The target is the CS1 type fimbrial major subunit from Gammaproteobacteria.

Target sequence: MIKQWAIAASLGAATLMSSQVFAAREEHEFEISVNIPTLAFYVIPAETDWIHREQRLPWNPHTSTLGGLRKYFDVKHDTSAIEARLESEPYISNGNDAENIYLRVSFNGQELSHDTQPRQVVSAQDAMTGSRVRLDIEPTVPSGGYKPGNFYGNVLLVFSAAAP

Starting antibody Fv, with VH and VL each numbered sequentially: VH: EVKLEESGGGLVQAGGSMKLSCVASGFIFKNYLMNWVRQSPEKGLEWVAEIATKSQDYATHYAESVKGRFSISRDDSRSTVYLQMNNLRAEDTGIYYCTRQDYALFLALAYWGQGTSVTVSS VL: DIVLTQSPASLAVSPGQRATISCRPSESLDDILSLLFNWFQQKPGQPPKLLIYAASNLASGVPARFTGSGSGTDFSLNIHPMEEDDIAMYFCQQRYNLRRTFGGGTKLEIK

Predicted structure:
């Protein structure tokens, strides 16, 4: 099976060169990945039907705007605060880097980064009690607006216990 | 000791309304998601509703069979969860249990009250 | 919603013997969903009592003669040795997409 990312980028470029193919719709898809849970430390989706599927940001053709995505997680750590970071810069691409759509990723109201130390997203007290918290993924409007095509990417979240 | 005590059940005509209460003690109520589960001889155990904590904007979720008719709410200052039941049907008859959802037990419904009986007559 | 099918509906077991109750979800439960799978015991006139959580872990105060196991489409509750105190209804329960469903129950009696 050819990787979906590479196939999607090729199809997007081909679609832009054929006017009949471009009459349909634009796709803004990505995959979300998280750590494997244990009894002592877990971050699991509260709604469990989406974790195995690609995520789609809603496109509104009437307003030419791209919406965000909101997912809830149940989190627990027996003893420590929970920290999070991104493994890489979060964006979706149509194959043209100049047209990338960058994503703002927040967990429990804390914006995450790929280029800094992990951020505390759940206090030790709340993690020890257990909490339901929200993941927010919002597109950043590119300079010059959104361009046509099919956009694909990955959002990899890494959760860890705060160091003692 | 964790205690959950339901009240407010009784006999009601079909199409009527009823509000159940569950008073909690022995734990920090505001930190826990709370649920209602009902039981009848015909349908067995049936999950009804969940309400999250203040930090999750008191988000609510319902079984399809009660959606639009039932409303779960909570008052953290009184350590109480409520179930408002409207447009009651015969199939809503049963024992209604209030339960605490425990993160330490992988979100299991670990503690249950004794239940309050609801009978919906036709 | 995921339908849980328990079997048998009724079971009679001699004291000291092994009781086995099966629960089959209508869809295969992945690793996360299996951790959200539970067993409950209910004696007459009492509310359900959590017996097993996360498929195989004993709730507080539950004797070691109870064993939960399984994954995917096959979960089981094993009681060995069977004691008279274990006469009850037993229910499996799963959580999917914030919704919970229970099995139809298994009545366990002394043979």
């Amino acid at each position: 099976m050819i990787k979906q990312w590479a196939i999607a980028a090729s199809l997007g470029a081909a679609t832009l060169m054929s006017s009949q193919v471009f009459a349909a719709r634009e796709e803004h898809e990505f995959e979300i990945s998280v750590n494997i849970p244990t009894l002592a430390f877990y971050v699991i989706p509260a709604e469990t039907d989406w974790i195995h599927r690609e995520q789609r940001l809603p496109w509104n053709p009437h307003t030419s705007t791209l919406g965000g995505l909101r997912k809830y997680f149940d989190v627990k750590h027996d003893t420590s605060a929970i920290e999070a970071r991104l493994e890489s810069e979060p964006y979706i691409s149509n194959g043209n880097d100049a047209e990338n759509i960058y994503l703002r990723v927040s967990f429990n109201g804390q914006e995450l980064s790929h280029d800094t130390q992990p951020r505390q997203v759940v206090s030790a007290q709340d993690a020890m009690t257990g909490s339901r918290v929200r993941l927010d993924i919002e597109p950043t409007v590119p300079s010059g607006g959104y361009k046509p095509g099919n956009f694909y990417g990955n959002v990899l979240l890494v959760f860890s216990a705060a160091a003692p | 000791e964790v205690k959950l005590e339901e009240s407010g059940g009784g006999l009601v005509q079909a199409g009527g309304s009823m509000k159940l209460s569950c008073v909690a003690s022995g734990f920090i109520f505001k930190n826990y998601l709370m649920n209602w589960v009902r039981q009848s001889p015909e349908k067995g155990l049936e999950w009804v509703a969940e309400i999250a904590t203040k930090s999750q904007d008191y988000a609510t979720h319902y079984a399809e069979s009660v959606k639009g008719r039932f409303s779960i709410s909570r008052d953290d200052s009184r350590s109480t969860v409520y179930l408002q039941m409207n447009n009651l049907r015969a199939e809503d008859t049963g024992i209604y249990y209030c339960t605490r959802q425990d993160y330490a037990l992988f979100l299991a419904l670990a503690y249950w009250g004794q239940g309050t009986s609801v009978t919906v007559s036709s | 919603d995921i339908v849980l099918t328990q079997s048998p509906a009724s079971l009679a077991v001699s004291p000291g013997q092994r009781a086995t109750i099966s629960c089959r979800p209508s869809e295969s439960l992945d690793d996360i969903l299996s951790l959200l799978f539970n067993w409950f015991q209910q004696k007459p006139g009492q509310p359900p009592k959590l017996l097993i959580y996360a498929a195989s872990n004993l709730a507080s105060g539950v004797p070691a003669r109870f064993t939960g196991s399984g994954s995917g489409t096959d979960f089981s509750l094993n009681i060995h040795p069977m004691e008279e105190d274990d006469i009850a209804m037993y229910f499996c329960q799963q959580r999917y997409n914030l919704r919970r469903t229970f099995g139809g129950g298994t009545k366990l009696e002394i043979k």

All structures and effects on binding described here are computed predictions, not measured results.

Round 1 tries VH S55V in CDR-H2, where serine makes no steady contact with the target. Claim: this variant is predicted to bind better than its parent, the starting design. Agree or disagree?

Result: Disagree; predicted binding is worse, and the parent stays. Valine finds no steady partner either, so the contacts do not explain the loss.

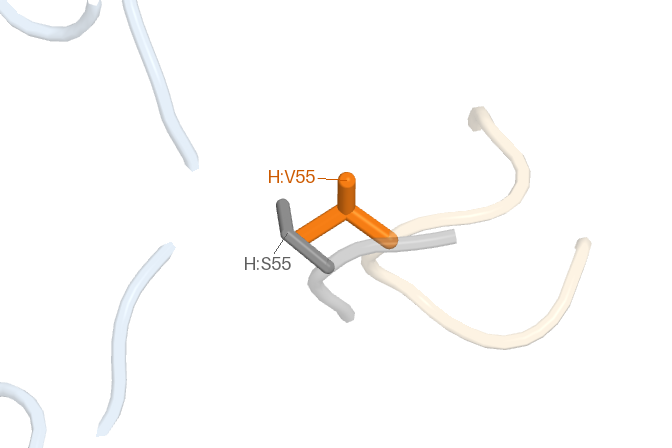
VH S55V, with the old side chain gray and the new one orange; target residues, blue in other close-ups, are too distant to draw. In every panel, a dashed line is a polar contact in that particular model; a bond that most other predictions lack is treated as absent in the text.

Round 2 changes CDR-H3, where VH F106 rests against target T38, L39 and Y42, and VH L107 against target D74. Is VH F106L/L107Y predicted to be deleterious to binding?

Result: Yes, severely, and the pair is dropped. The antibody can no longer be placed reliably. Shrinking one side chain while enlarging its neighbor may spoil the fit, though either could be responsible.

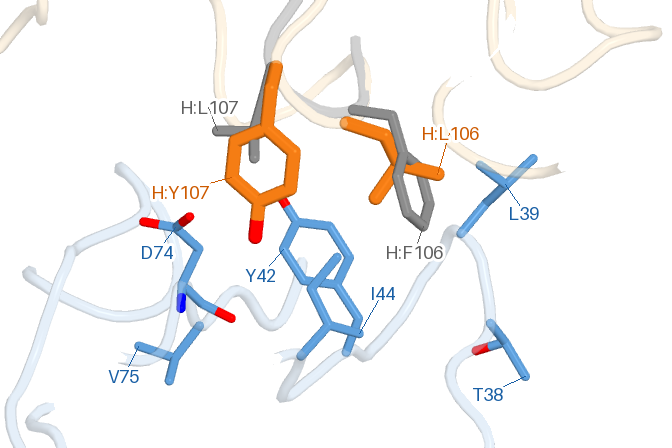
VH F106L/L107Y with target T38, L39, Y42, I44 and D74.

In round 3, the site is VL L33 in CDR-L1, which leans on target T48. Quick question: does VL L33N improve predicted binding?

Result: Yes, it goes up, and this variant becomes the parent. Asparagine hydrogen-bonds to target T48, suggesting that an amide suits the threonine better than a purely nonpolar neighbor does.

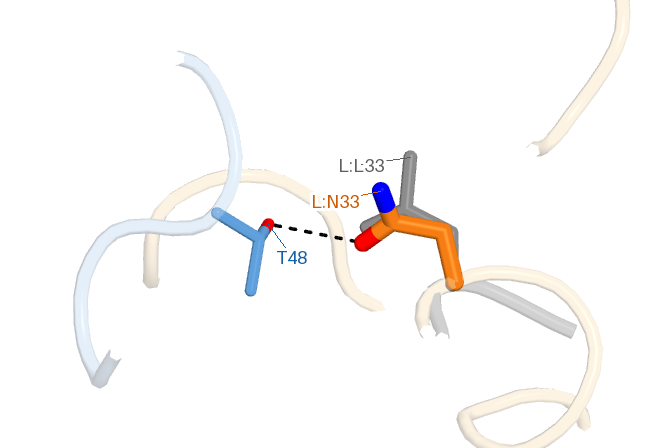
VL L33N beside target T48.

Round 4 tries VL I32L/L98K. VL I32 touches target P37 and I44, while VL L98 touches target A46 and E47. True or false: the variant is expected to bind less well than the parent.

Result: True, far less well, so neither mutation is kept. No dependable bound structure emerges. Lysine might seem a natural partner for target E47, but a nearby opposite charge does not guarantee a fit.

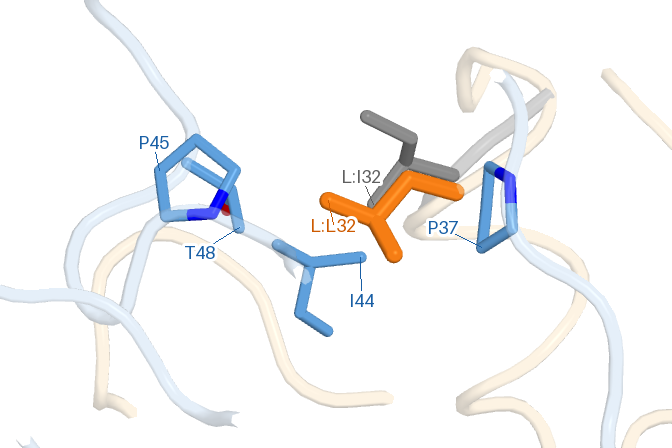
VL I32L laid onto the parent's pose, with target P37, I44, P45 and T48.

Round 5 concerns CDR-L3. VL N97 hydrogen-bonds to target T48 and D49 and lies against E47, while VL L98 meets target A46 and E47. Would VL N97S/L98H hurt the modelled grip?

Result: Yes, greatly, and the parent stays. The binding mode becomes uncertain. Serine may be too short to maintain asparagine's hydrogen bonds, although the histidine could also contribute.

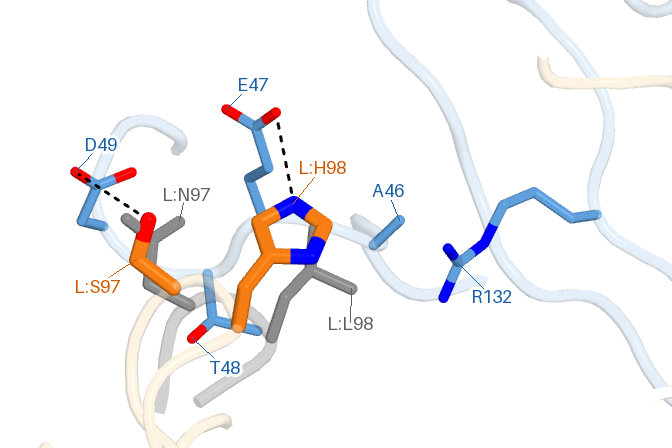
VL N97S/L98H with target A46, E47, T48 and D49.

Round 6 tries VL D30T/R95K. VL D30 hydrogen-bonds to target H52, and VL R95 forms a salt bridge with target D74 near target R132. Claim: the variant is a better predicted binder. Agree or disagree?

Result: Disagree; it is predicted to bind worse and is discarded. Threonine only grazes target H52, and lysine loses the salt bridge while remaining near the positive R132. A backbone hydrogen bond from VL N97 to target T48 also goes. These polar losses probably outweigh some new packing elsewhere.

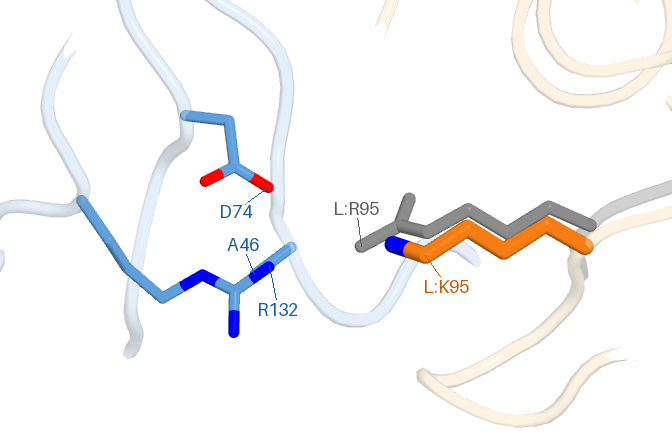
VL R95K with target A46, D74 and R132.

Round 7 tries VH Y103Q/VL N97R. VH Y103 nestles among target D74, K76, G130 and S131, with hydrogen bonds to Y42, D74 and the R132 backbone. VL N97 bonds to target T48 and D49. Is the pair predicted to be deleterious?

Result: Yes, strongly, and the parent stands. There is no trustworthy complex to inspect. Both original residues are well connected, so losing the ring's broad surface or the compact amide could each be costly.

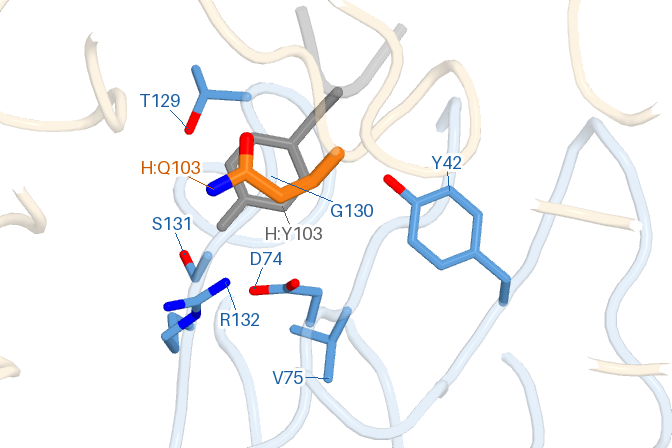
VH Y103Q with target Y42, D74, G130, S131 and R132.

Round 8 brings VH Q101R/VL L98Y. VH Q101 only brushes target R132, and VL L98 sits against target A46 and E47. Quick question: does predicted binding improve?

Result: Yes, and both mutations carry forward. Tyrosine keeps leucine's partners. VH R101 forms a salt bridge with target D74, despite sitting near target R132, and VH L107 gains contact with target Y42. Meanwhile, VL R95 loses its bridge to D74, and VH E50 its bridge to R132. Arginine may serve D74 better from here, but the tyrosine's share cannot be separated.

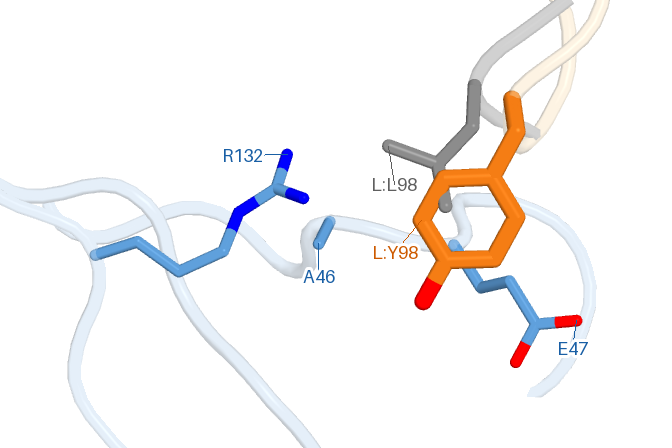
VL L98Y with target A46, E47 and R132.

Round 9 tests VH L107F alone. The leucine now fits against target Y42, I44 and D74. True or false: the variant is no longer predicted to bind as well as the parent.

Result: True, by a wide margin, so leucine stays. The variant has no convincing placement. Together with the earlier tyrosine, this suggests that an aromatic ring is unsuitable here.

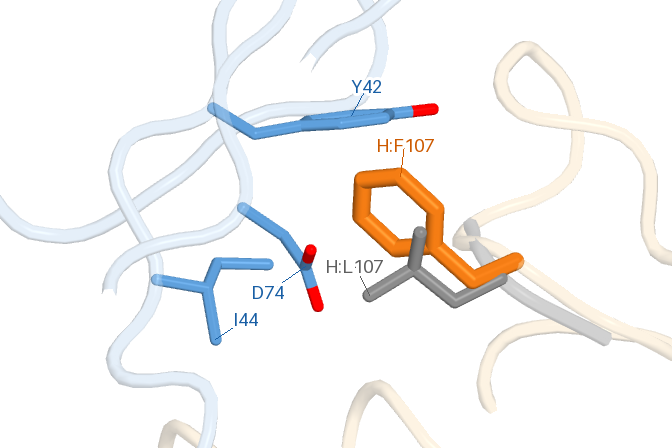
VH L107F with target Y42, I44 and D74.

Round 10 moves next door to VH F106, which covers target L39, Y42 and I44. Would VH F106I hurt the modelled grip?

Result: No, binding is expected to hold about steady, and the parent is retained. Isoleucine keeps only target L39, but VL I32 gains target P45 and T48, and VL L35 gains target P37, which may compensate.

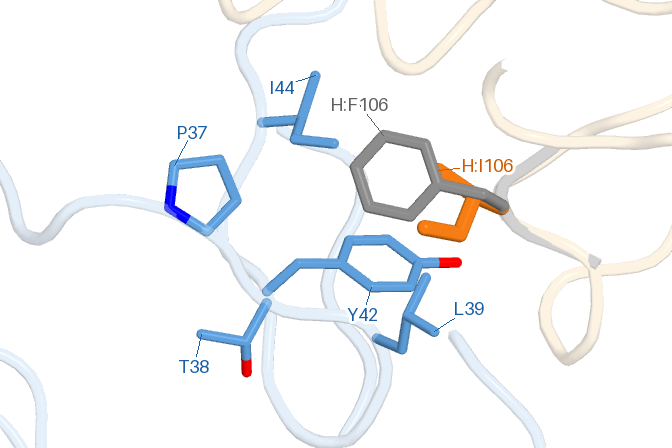
VH F106I with target P37, T38, L39, Y42 and I44.

Round 11 returns to VH S55V. In the current parent, the serine lightly touches target Y72 and R132. Claim: the variant is predicted to bind better. Agree or disagree?

Result: Agree, and it becomes the parent. Valine settles against target Y72, a suitable partner for a small hydrophobic group. The same mutation lost in round 1, so the intervening changes have probably brought that ring within reach.

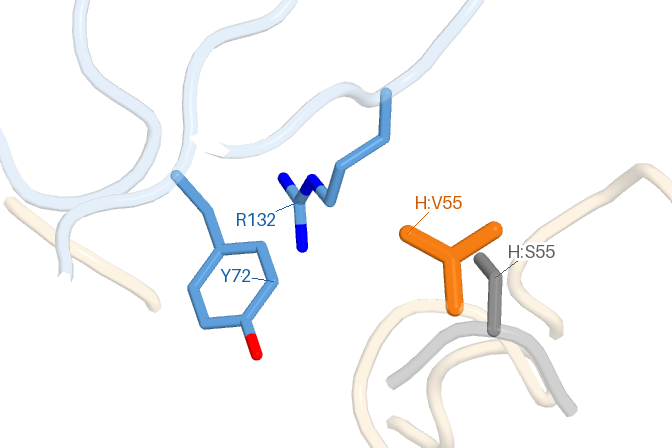
VH S55V with target Y72 and R132.

Round 12 tries VH Q56K/VL D30T. VH Q56 lies against target Y72 and hydrogen-bonds to target R132, while VL D30 now only skims target T48 and H52. Is the pair predicted to be deleterious?

Result: Yes, very much so, and it is dropped. No reliable arrangement is found. Repulsion between lysine and target R132 is plausible, though VL D30T has now appeared in two losing pairs.

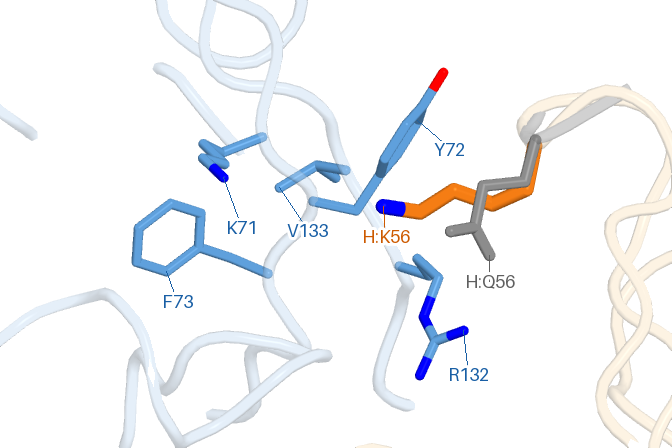
VH Q56K laid onto the parent's pose, with target K71, Y72 and R132.

Round 13 turns to VH L33 in CDR-H1, which presses against target R132. Quick question: does VH L33I improve predicted binding?

Result: No, it is far worse, and leucine stays. Isoleucine still touches target R132, and VH E50 regains its salt bridge there. However, VH V55 loses target Y72, and VH L107 loses target Y42 and I44. Branching closer to the backbone may shift the antibody enough to loosen this packing.

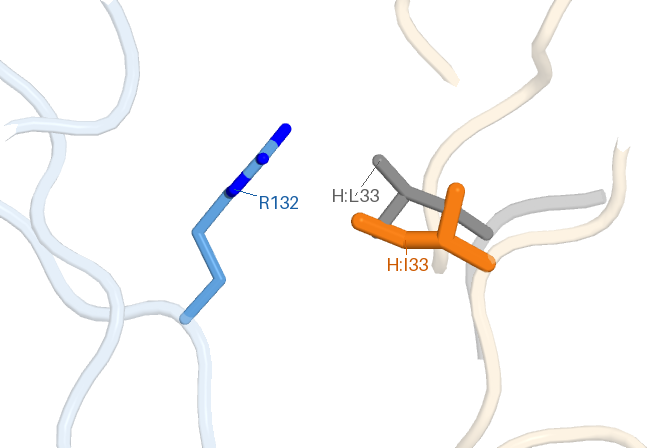
VH L33I beside target R132.

Round 14 tries VH L107I/VL L36R. VH L107 contacts target Y42, I44 and D74, while VL L36 scarcely reaches target I44 and T48. True or false: predicted binding falls below the parent's.

Result: True, far below, and the parent stays. The complex cannot be modelled with confidence. Altered branching at VH 107 or a charge near the nonpolar target I44 could be the cause.

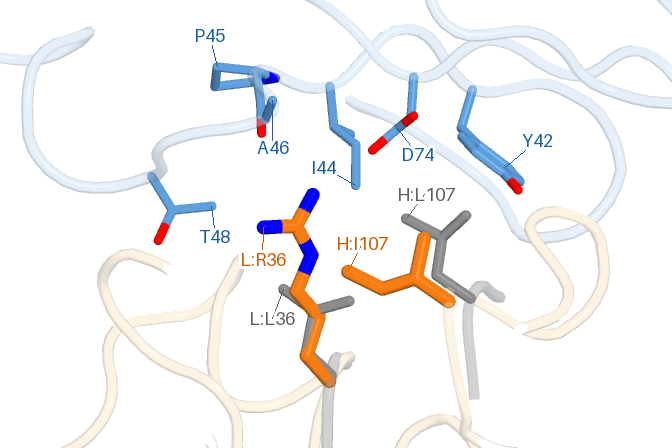
VH L107I/VL L36R laid onto the parent's pose, with target Y42, I44, T48 and D74.

Round 15 tries VL L36Y/Y98N. VL L36 is at the fringe of target I44 and T48, and VL Y98 rests on target A46 and E47. Would the pair hurt the modelled grip?

Result: No, it stays about level, and the parent is kept. The new tyrosine meets target I44, and asparagine hydrogen-bonds to target E47. These gains may be offset as VH L107 loses I44 and VL N97 loses a backbone hydrogen bond to target T48.

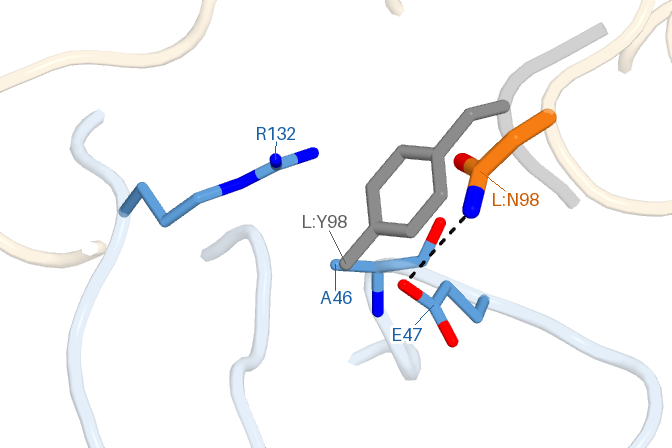
VL Y98N with target A46, E47 and R132.

Round 16 tries VH Q56E/VL I32L. VH Q56 touches target Y72 and hydrogen-bonds to R132, while VL I32 has only glancing contact with target P37, I44, P45 and T48. Claim: the variant is a better predicted binder. Agree or disagree?

Result: Agree, and both mutations carry forward. Glutamate keeps glutamine's packing and forms a salt bridge with target R132, while leucine settles onto target I44, P45 and T48. Either gain could outweigh the contacts that VL N97 loses. The outcome also casts suspicion on VL L98K in round 4, although that parent was different.

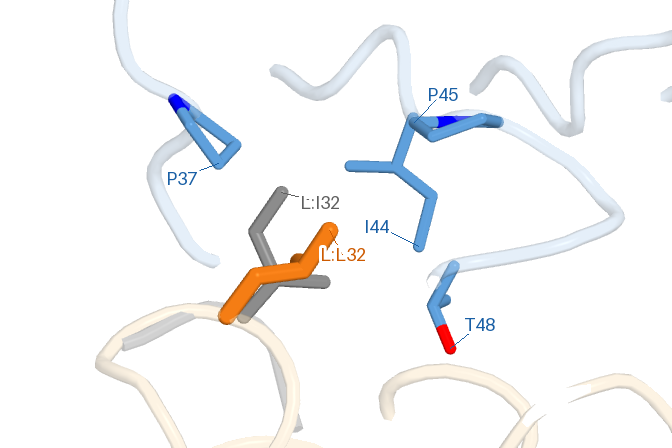
VL I32L with target P37, I44, P45 and T48.

Round 17 revisits VL Y98, now resting only on target E47. Is VL Y98M predicted to be deleterious?

Result: No, it is about neutral, and tyrosine stays. Methionine reaches both target A46 and E47, but VL N97 loses hydrogen bonds to target T48 and D49, perhaps cancelling the benefit.

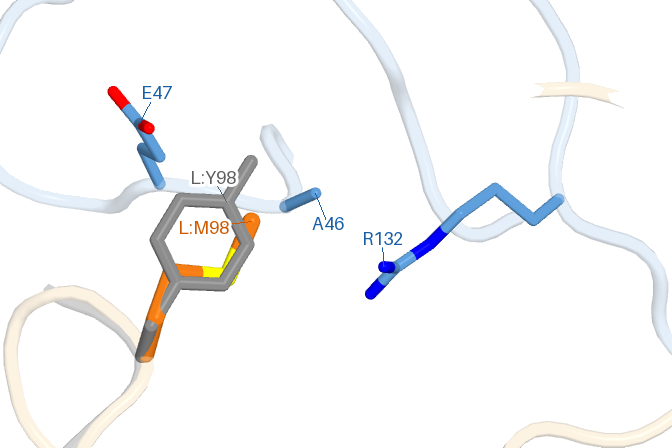
VL Y98M with target A46, E47 and R132.

The best design comes from round 16. It carries VH S55V/Q56E/Q101R and VL I32L/L33N/L98Y, and is predicted to bind far better than the start, with a confidently modelled interface.

Final sequence: VH: EVKLEESGGGLVQAGGSMKLSCVASGFIFKNYLMNWVRQSPEKGLEWVAEIATKVEDYATHYAESVKGRFSISRDDSRSTVYLQMNNLRAEDTGIYYCTRRDYALFLALAYWGQGTSVTVSS VL: DIVLTQSPASLAVSPGQRATISCRPSESLDDLNSLLFNWFQQKPGQPPKLLIYAASNLASGVPARFTGSGSGTDFSLNIHPMEEDDIAMYFCQQRYNYRRTFGGGTKLEIK

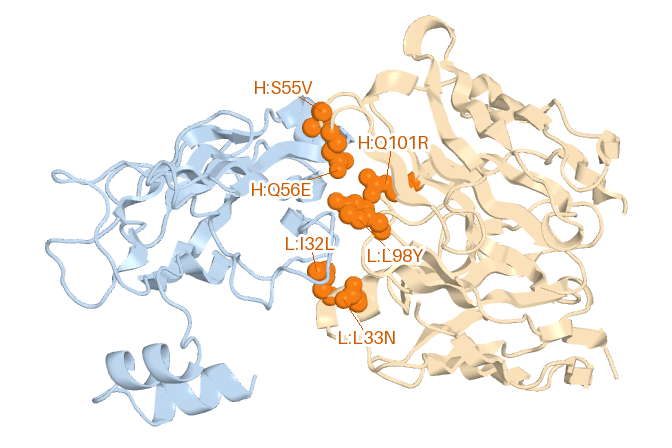
The final complex, with the target pale blue, the binder pale orange and side chains that differ from the start as orange spheres.

The predictions favor a binder that pairs charges with the target's D74 and R132: arginine at VH 101 and glutamate at VH 56, though each arrived with a second mutation. Around them, they favor tyrosine at VH 103 for packing and hydrogen bonds, leucine at VH 33 against target R132, and valine at VH 55 once target Y72 is within reach. The target's L39, Y42 and I44 suit hydrophobic partners, namely leucine at VH 107 and VL 32, and phenylalanine or isoleucine at VH 106. Its T48 and D49 loop suits hydrogen-bonding asparagines at VL 33 and VL 97, while VL 98 accepts tyrosine or methionine.

The clearest predicted hazards are a ring at VH 107 and isoleucine at VH 33. With less certainty, because they came in pairs, the predictions also discourage positive charges at VH 56, VL 36 and VL 98, and replacing VH Y103, VL D30, VL R95 or VL N97.